# Recognition of a Burkholderiaceae type VI secretion protein by a minibinder

The target was a type VI secretion protein from Burkholderiaceae.

Target sequence: MAQRLHMTVAFAMTAVLMSGCGAWQATKEMTANATSAVFVAKVKQMNLVIESRAELNTDGRGQSLPVELRIYQLKDSNTFEKTGYTQLLNDDQALLKADLLDSTTKTLAPGTTIKLSEPMKDGAQFVGIAGFFLDPGGAEWQLTIPKSRWKKTDPVKLIVTGNRVELAQ

Starting binder sequence: SDEEAERERQRSLRILLGVRRRIAARLAAGEEDREDLLQELADFDAWLAGWLRREERRRAARRARRAQ

Folding the sequences together gives this model.
């Protein structure tokens, strides 16, 4: 009884593989999807290493100052990317409300390194970084990192120098 | 000019005091690790003390140059 059922199942799978491109393609797609689901490492932790240089957030006399960084875990990056510097500085919680899953603030002094490790919230797809430099004009004060970056490099490393926040590498 | 330098010093000091106030507010809110925030504030205050000393030296140097 059980052997006839097993042979029928095996024969059906073999027939599918032998019956043409459509059946073969469906089998490959199902196998590939299952393989992708198995091999997709879930990013459980937001691990960041944030390094500043000696030149950081200079005032009108060229003196380096600490900078406030805000780190956001976001469902979607579009609102964050379109929000202006002053609006984000003053009203980030309200402006990002629809997308915001978590918000962390850190003060980064010149020539220091911060290591940050926090749970990656369910539904987070992006991490937004904002550096609130004295002079954001012509600067990369805002950075969006897709969650998939942690699959390539963990921790994700940032370099903060002058009035810019950048991925290391 | 000495007047411009003093205005820039005052602007920077207001910004730094604002940063300190925000760290203190986060500490008072009690929603983050207290020990971590106390260390962040201590590190900021150590840096600020150095900045104040450097500003004093710059002001003294300006006075010395005017005397010559």

Every structure and binding outcome described here came from computational prediction, and none was measured.

## The second helix and the target's R61–P66 loop

Given R58->M in the binder's second helix, binding was expected to be essentially unaltered. Arginine had hydrogen-bonded to target Q63 and rested against it, but also lay near the like charge of target R61. Methionine kept only the packing, so the lost bond and the relieved repulsion may have offset each other. The starting design remained the reference, the best design so far.

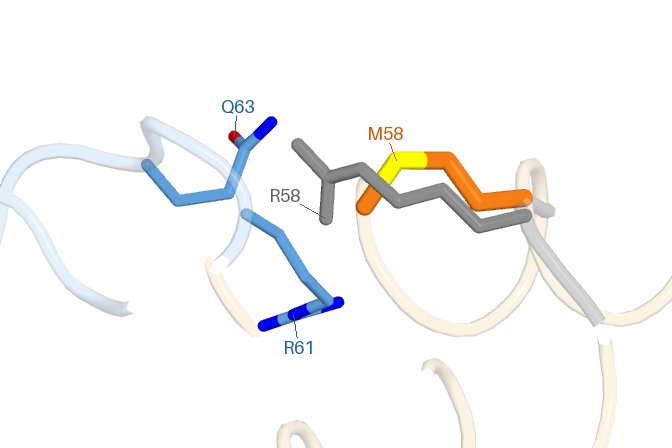
R58->M beside target R61 and Q63, with the old side chain in gray, the new one in orange and target residues in blue. Here and below, any dashes link polar atoms that lie close in one sampled model; some don't hold up in repeat predictions, and the text doesn't count them.

Within the binder, the R58->Q change did not appreciably alter predicted affinity. Glutamine removed the positive charge and formed hydrogen bonds to target R61 and Q63. Charged, nonpolar and neutral polar side chains thus fared alike, suggesting a permissive position.

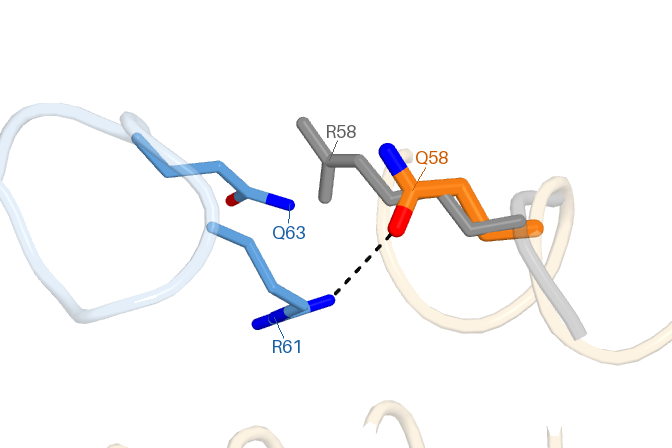
R58->Q with target R61 and Q63.

The variant with R9->S and W47->F, modelled in complex with the target, was seemingly no different as a binder. Position 9, in the first helix, only grazed target R61 before and after. At position 47, phenylalanine preserved the packing against target L65, P66 and P110 and exchanged A109 for S64, while binder R62 came near the like charge of target R61. A smaller aromatic ring appeared adequate for this loop, but neither mutation was retained.

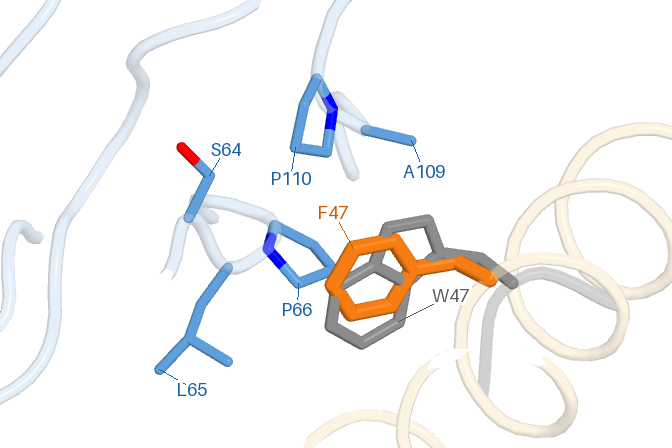
W47->F against target S64, L65, P66, A109 and P110.

## Polar and nonpolar contacts along both helices

For this binder, R22->F with E55->D was predicted to hinder binding. Both original residues had formed salt bridges, R22 with E68 on a target strand and E55 with the target's loop residue R61. The variant could not be placed reliably, leaving its contacts unknown. Phenylalanine carries no charge and aspartate has less reach than glutamate, so either mutation could have broken a useful pairing.

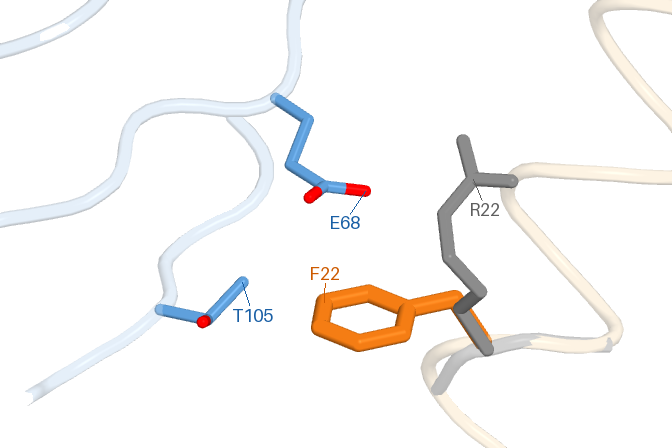
R22->F near target E68 and T105, with the variant laid onto the reference pose.

The computed verdict on R9->S, V19->I and R58->M together was that they stabilized binding. Binder S9 and M58 made only glancing contact with the target's R61 loop. In the first helix, V19 had brushed target T107, and isoleucine also reached lightly toward P66 and E68. Elsewhere, binder R11 gained a salt bridge to target D135, along with packing against L134 and a hydrogen bond to its backbone. This may have contributed, although no single mutation could be credited. The variant became the reference.

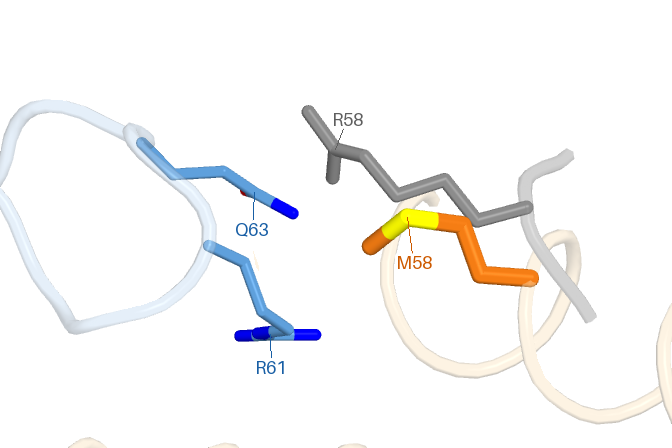
R58->M near target R61 and Q63.

Given R11->F, I15->E and E40->D, binding was expected to be greatly diminished. In the reference, binder R11 had engaged target L134 and D135, I15 had lain against L134, and E40 had hydrogen-bonded from the second helix to target T107. No dependable pose emerged. Plausible costs included losing the salt bridge to D135, placing a carboxylate beside a leucine and shortening the reach to T107.

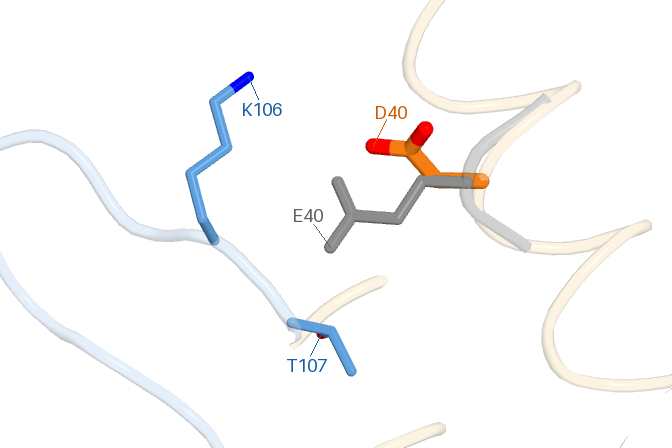
E40->D near target K106 and T107, with the variant superimposed on the reference pose.

Within the binder, the R26->H and W51->S changes sharply decreased predicted affinity. R26, in the first helix, had rested on target T105 and hydrogen-bonded to its backbone, while W51, in the second, had covered target L65. The variant's position was uncertain, but histidine may have been too short to reach the strand, and serine could hardly replace the nonpolar surface of an indole.

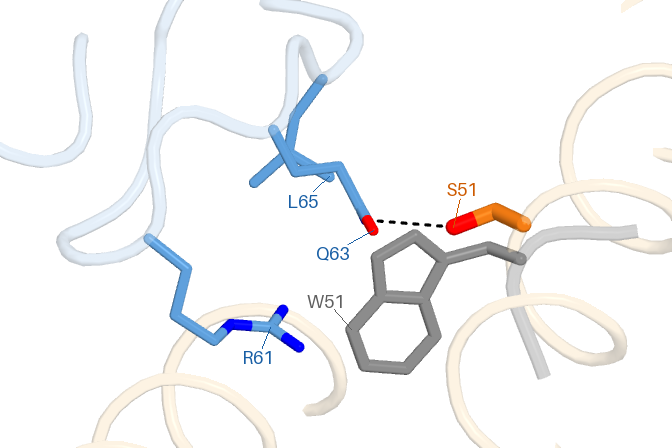
W51->S with target R61, Q63 and L65.

## Around target R61, P66 and T107

The variant with E8->H and S9->D, modelled with the target, was seemingly a weaker binder. E8 had packed against target G60 and R61 and hydrogen-bonded to the G60 backbone, despite lying near the acidic D59. Histidine kept only the packing on G60. Binder D9 gained a salt bridge to target R61, but R11 lost its bridge to target D135 and its bond to the L134 backbone. The new ion pair apparently did not repay these losses.

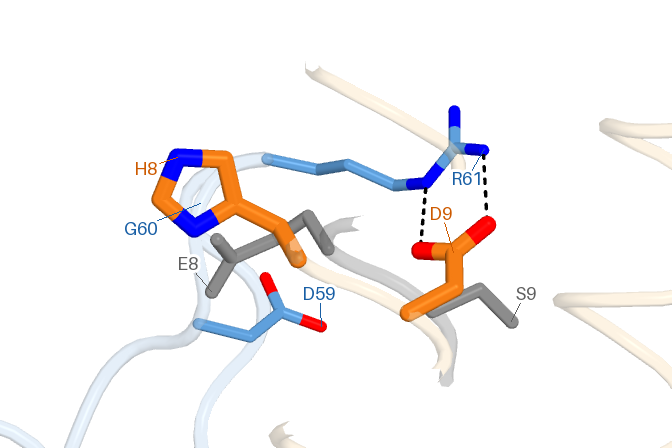
E8->H and S9->D beside target D59, G60 and R61.

For this binder, F44->H in the second helix was predicted to help binding. Phenylalanine had packed against target P66 and T107, which histidine only skimmed. Binder W47 gained contact with target S64, while R11 lost its hydrogen bond to the backbone of target L134. These contacts did not readily explain the gain, but the mutation was made alone and so earned the credit. H44 was carried into the new reference.

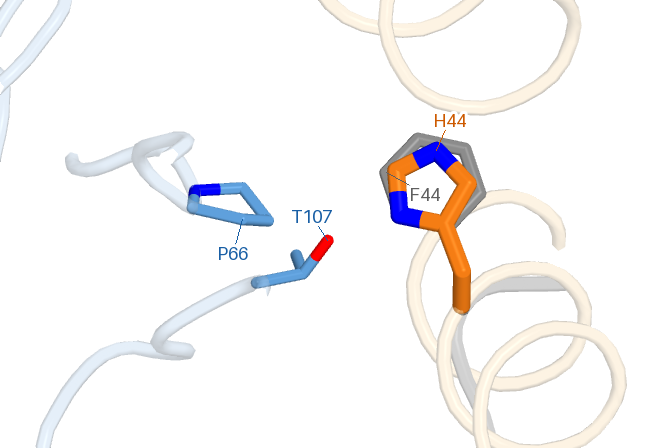
F44->H with target P66 and T107.

For A5->W, R54->S and E55->W, the computed verdict was a strong destabilization of binding. Binder A5 and R54 had lain at the fringe of the site, just reaching target R61 and Q63 respectively, whereas E55 had formed a salt bridge with R61. The complex could not be modelled with confidence. Loss of that bridge was a possible cause, as was crowding of the loop by the bulky tryptophans.

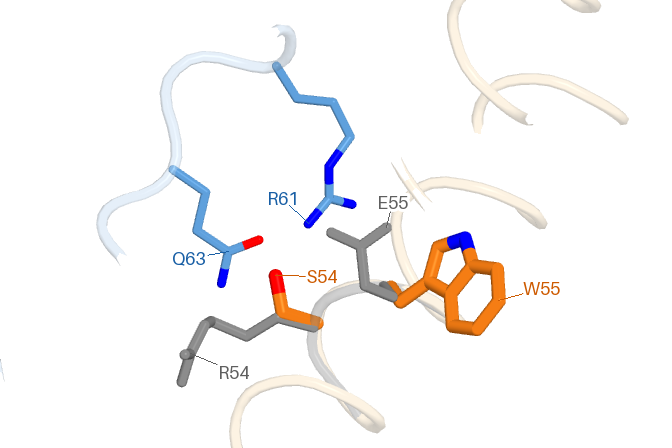
R54->S and E55->W near target R61 and Q63.

Given L16->R and E40->R, much weaker binding was expected. Binder L16 had made nonpolar contact with target L65 and P66, and E40 had both packed against and hydrogen-bonded to target T107. No trustworthy arrangement was found for the variant. In the old pose, R16 would probably have buried a charge against nonpolar residues, and R40 would have approached the like charge of target K106.

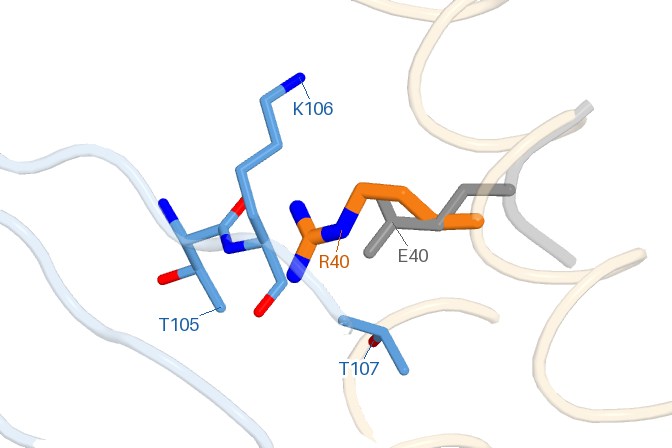
E40->R beside target T105, K106 and T107, with the variant overlaid on the reference pose.

Within the binder, the A24->L and W47->F changes left predicted affinity about the same. Position 24 made no persistent contact with the target as either residue. F47 gave up target S64 but held L65, P66 and P110. Binder I19 gained packing on target P66, and R54 gained packing and a hydrogen bond with target Q63, without evident net benefit. The reference was unchanged.

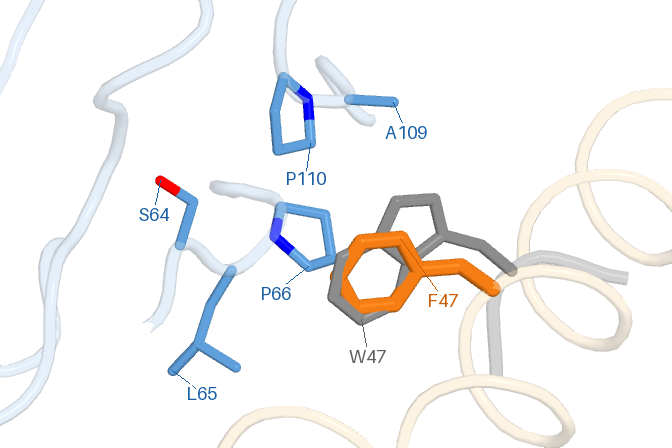
W47->F beside target S64, L65, P66, A109 and P110.

## The contact face of the first helix

The variant with S9->A and I15->M, modelled in the complex, was seemingly a much stronger binder. Position 9 still only grazed target R61. Where I15 had packed against target L134 alone, methionine reached both L134 and L65. Binder E40 also traded its hydrogen bonding with target T107 for a salt bridge to K106. A long, flexible nonpolar chain spanning leucines on separate loops was an attractive explanation, though its effect was not separated from that of alanine, which favors helices. Both mutations passed into the new reference.

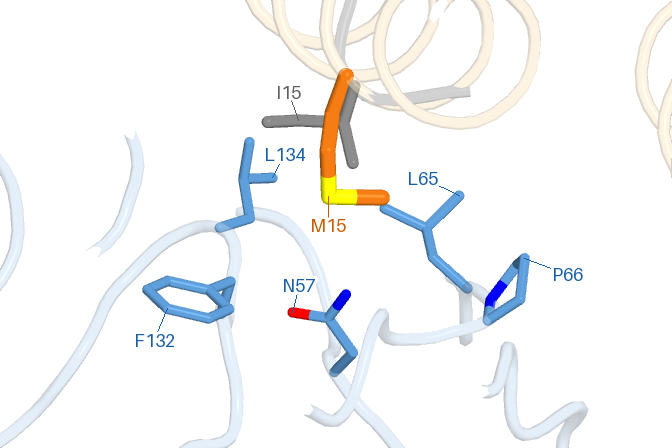
I15->M among target N57, L65, P66, F132 and L134.

For this binder, S12->L with I19->N was predicted to hinder binding severely. S12 had hydrogen-bonded to target D59 while fitting against L65, and I19 had rested on target T107. The variant had no well-defined pose. Leucine removed the hydroxyl and may have overfilled a tight space, while asparagine put a polar amide where nonpolar packing had been.

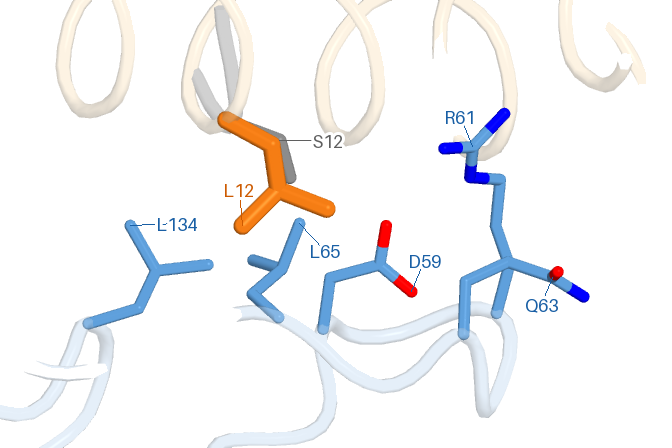
S12->L among target D59, R61, Q63, L65 and L134, with the variant laid onto the reference pose.

The computed verdict on E8->I with R26->V was that the pair destabilized binding. Isoleucine lay against target D59, G60 and R61 and removed the like charge near D59, but forfeited the hydrogen bond to the G60 backbone. Valine lost the hold of R26 on target T105 and found no stable substitute. Binder R11 regained its bond to the backbone of target L134, apparently too little to compensate.

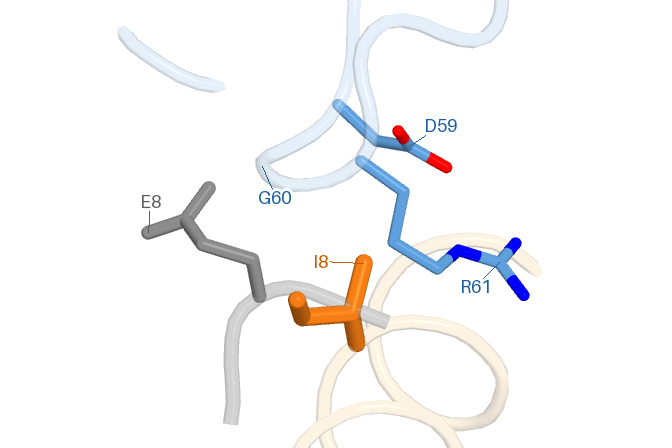
E8->I with target D59, G60 and R61.

## The target's loop prolines and L134

Given W47->F alone, binding was expected to be about the same. Phenylalanine again kept target L65, P66 and P110 while releasing S64. Binder E40 shifted from target K106 back to T107, and binder W51 lost its packing on target L65. The isolated mutation indicated that position 47 did not need the full indole, and the reference kept its tryptophan.

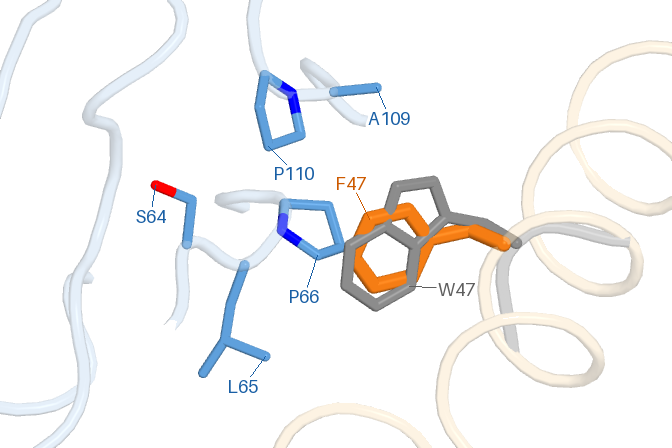
W47->F with target S64, L65, P66, A109 and P110.

Within the binder, combining A5->E with W47->F made no clear difference to predicted affinity. Glutamate packed against target R61, which alanine had scarcely reached, but formed no salt bridge. F47, E40 and W51 behaved much as in the preceding variant, binder I19 gained contact with target P66, and binder E8 no longer lay close to target D59. The added contacts seemed to count for little, and neither mutation was kept.

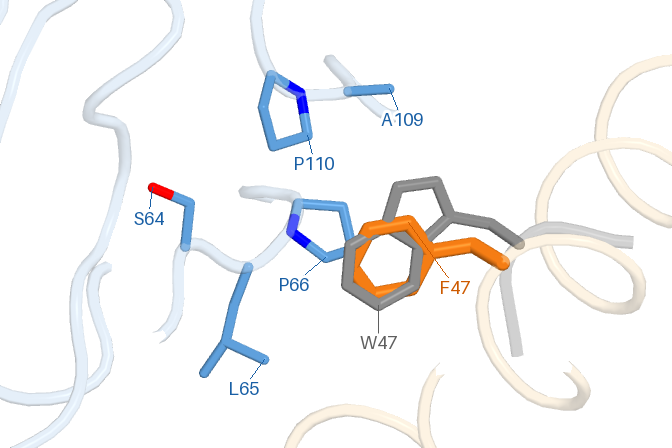
W47->F near target S64, L65, P66, A109 and P110.

The variant with A5->Q, R22->H and W47->V, modelled with the target, was seemingly a far weaker binder. Q5 gained packing on target R61. H22 escaped the like charge of target R70 but held E68 by a hydrogen bond in place of the salt bridge. V47 retained only target P66, losing S64, L65 and P110. Binder R11 also lost its bridge to target D135 and M15 left target L65, despite new contacts with the L134 backbone and F133 respectively. The missing aromatic surface and ion pairs were likely causes, but their shares could not be separated.

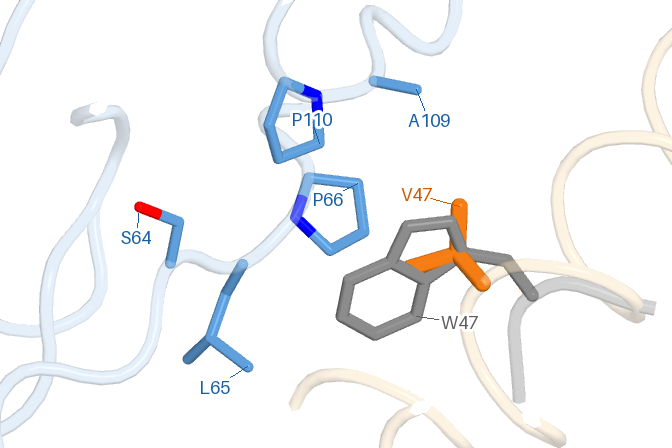
W47->V against target S64, L65, P66, A109 and P110.

For this binder, R11->Q with M15->V was predicted to hinder binding greatly. Glutamine still lay against target L134 but could not keep the salt bridge to D135. Valine lost target L65 and hardly reached L134. Binder W51 also left L65, and E40 returned from target K106 to T107. The result suggested that this region rewarded positive charge, nonpolar reach or both.

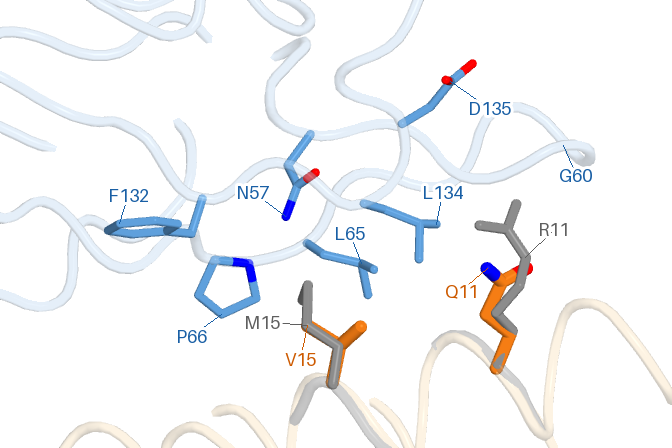
M15->V and R11->Q among target N57, G60, L65, P66, F132, L134 and D135.

## The interface as a whole

The best design overall was the reference established by S9->A and I15->M. It differed from the start by R9->A, I15->M, V19->I, F44->H and R58->M, was predicted to bind far better, and had a confidently modelled interface.

Final binder sequence: SDEEAEREAQRSLRMLLGIRRRIAARLAAGEEDREDLLQELADHDAWLAGWLRREERMRAARRARRAQ

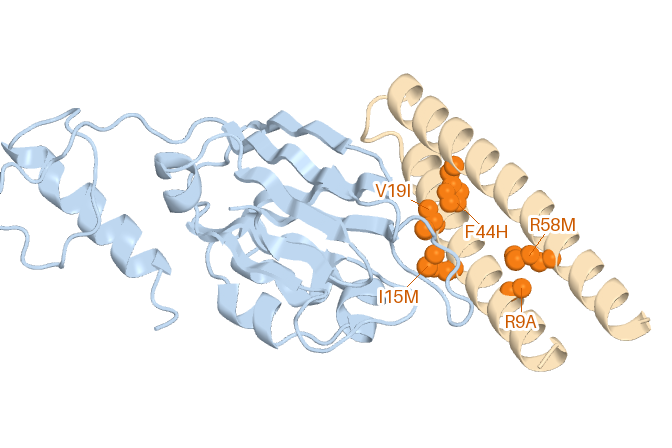
The whole final complex, with the target in pale blue, the binder in pale orange and side chains that differ from the start as orange spheres.

The predictions favored a nonpolar center over the target's loop leucines and prolines. Binder M15 spanned target L65 and L134, while binder L16 met target P66, W51 covered L65 and I19 rested on the strand residue T107. Binder position 47 accepted either tryptophan or phenylalanine. At position 44, histidine was preferred to phenylalanine, for reasons the contacts left unclear.

Around this center, the favored designs kept complementary charges, pairing binder R11 with target D135, R22 with E68, E55 with R61, and E40 with K106 or, through hydrogen bonds, T107. Binder E8, S12 and R26 hydrogen-bonded to target G60, D59 and T105 respectively. Binder position 58 tolerated varied chemistry, and positions 5, 9 and 24 appeared peripheral.

The predictions disfavored variants that put charge at binder positions 15 or 16, small side chains at 15, 47 or 51, bulk at 12 or a polar group at 19, as well as those that removed or shortened the surrounding charged residues. Because these mutations all came in combinations, the evidence was firmer for the overall pattern than for any one position: broad nonpolar cover of the target's loops, bordered by polar side chains able to reach their partners.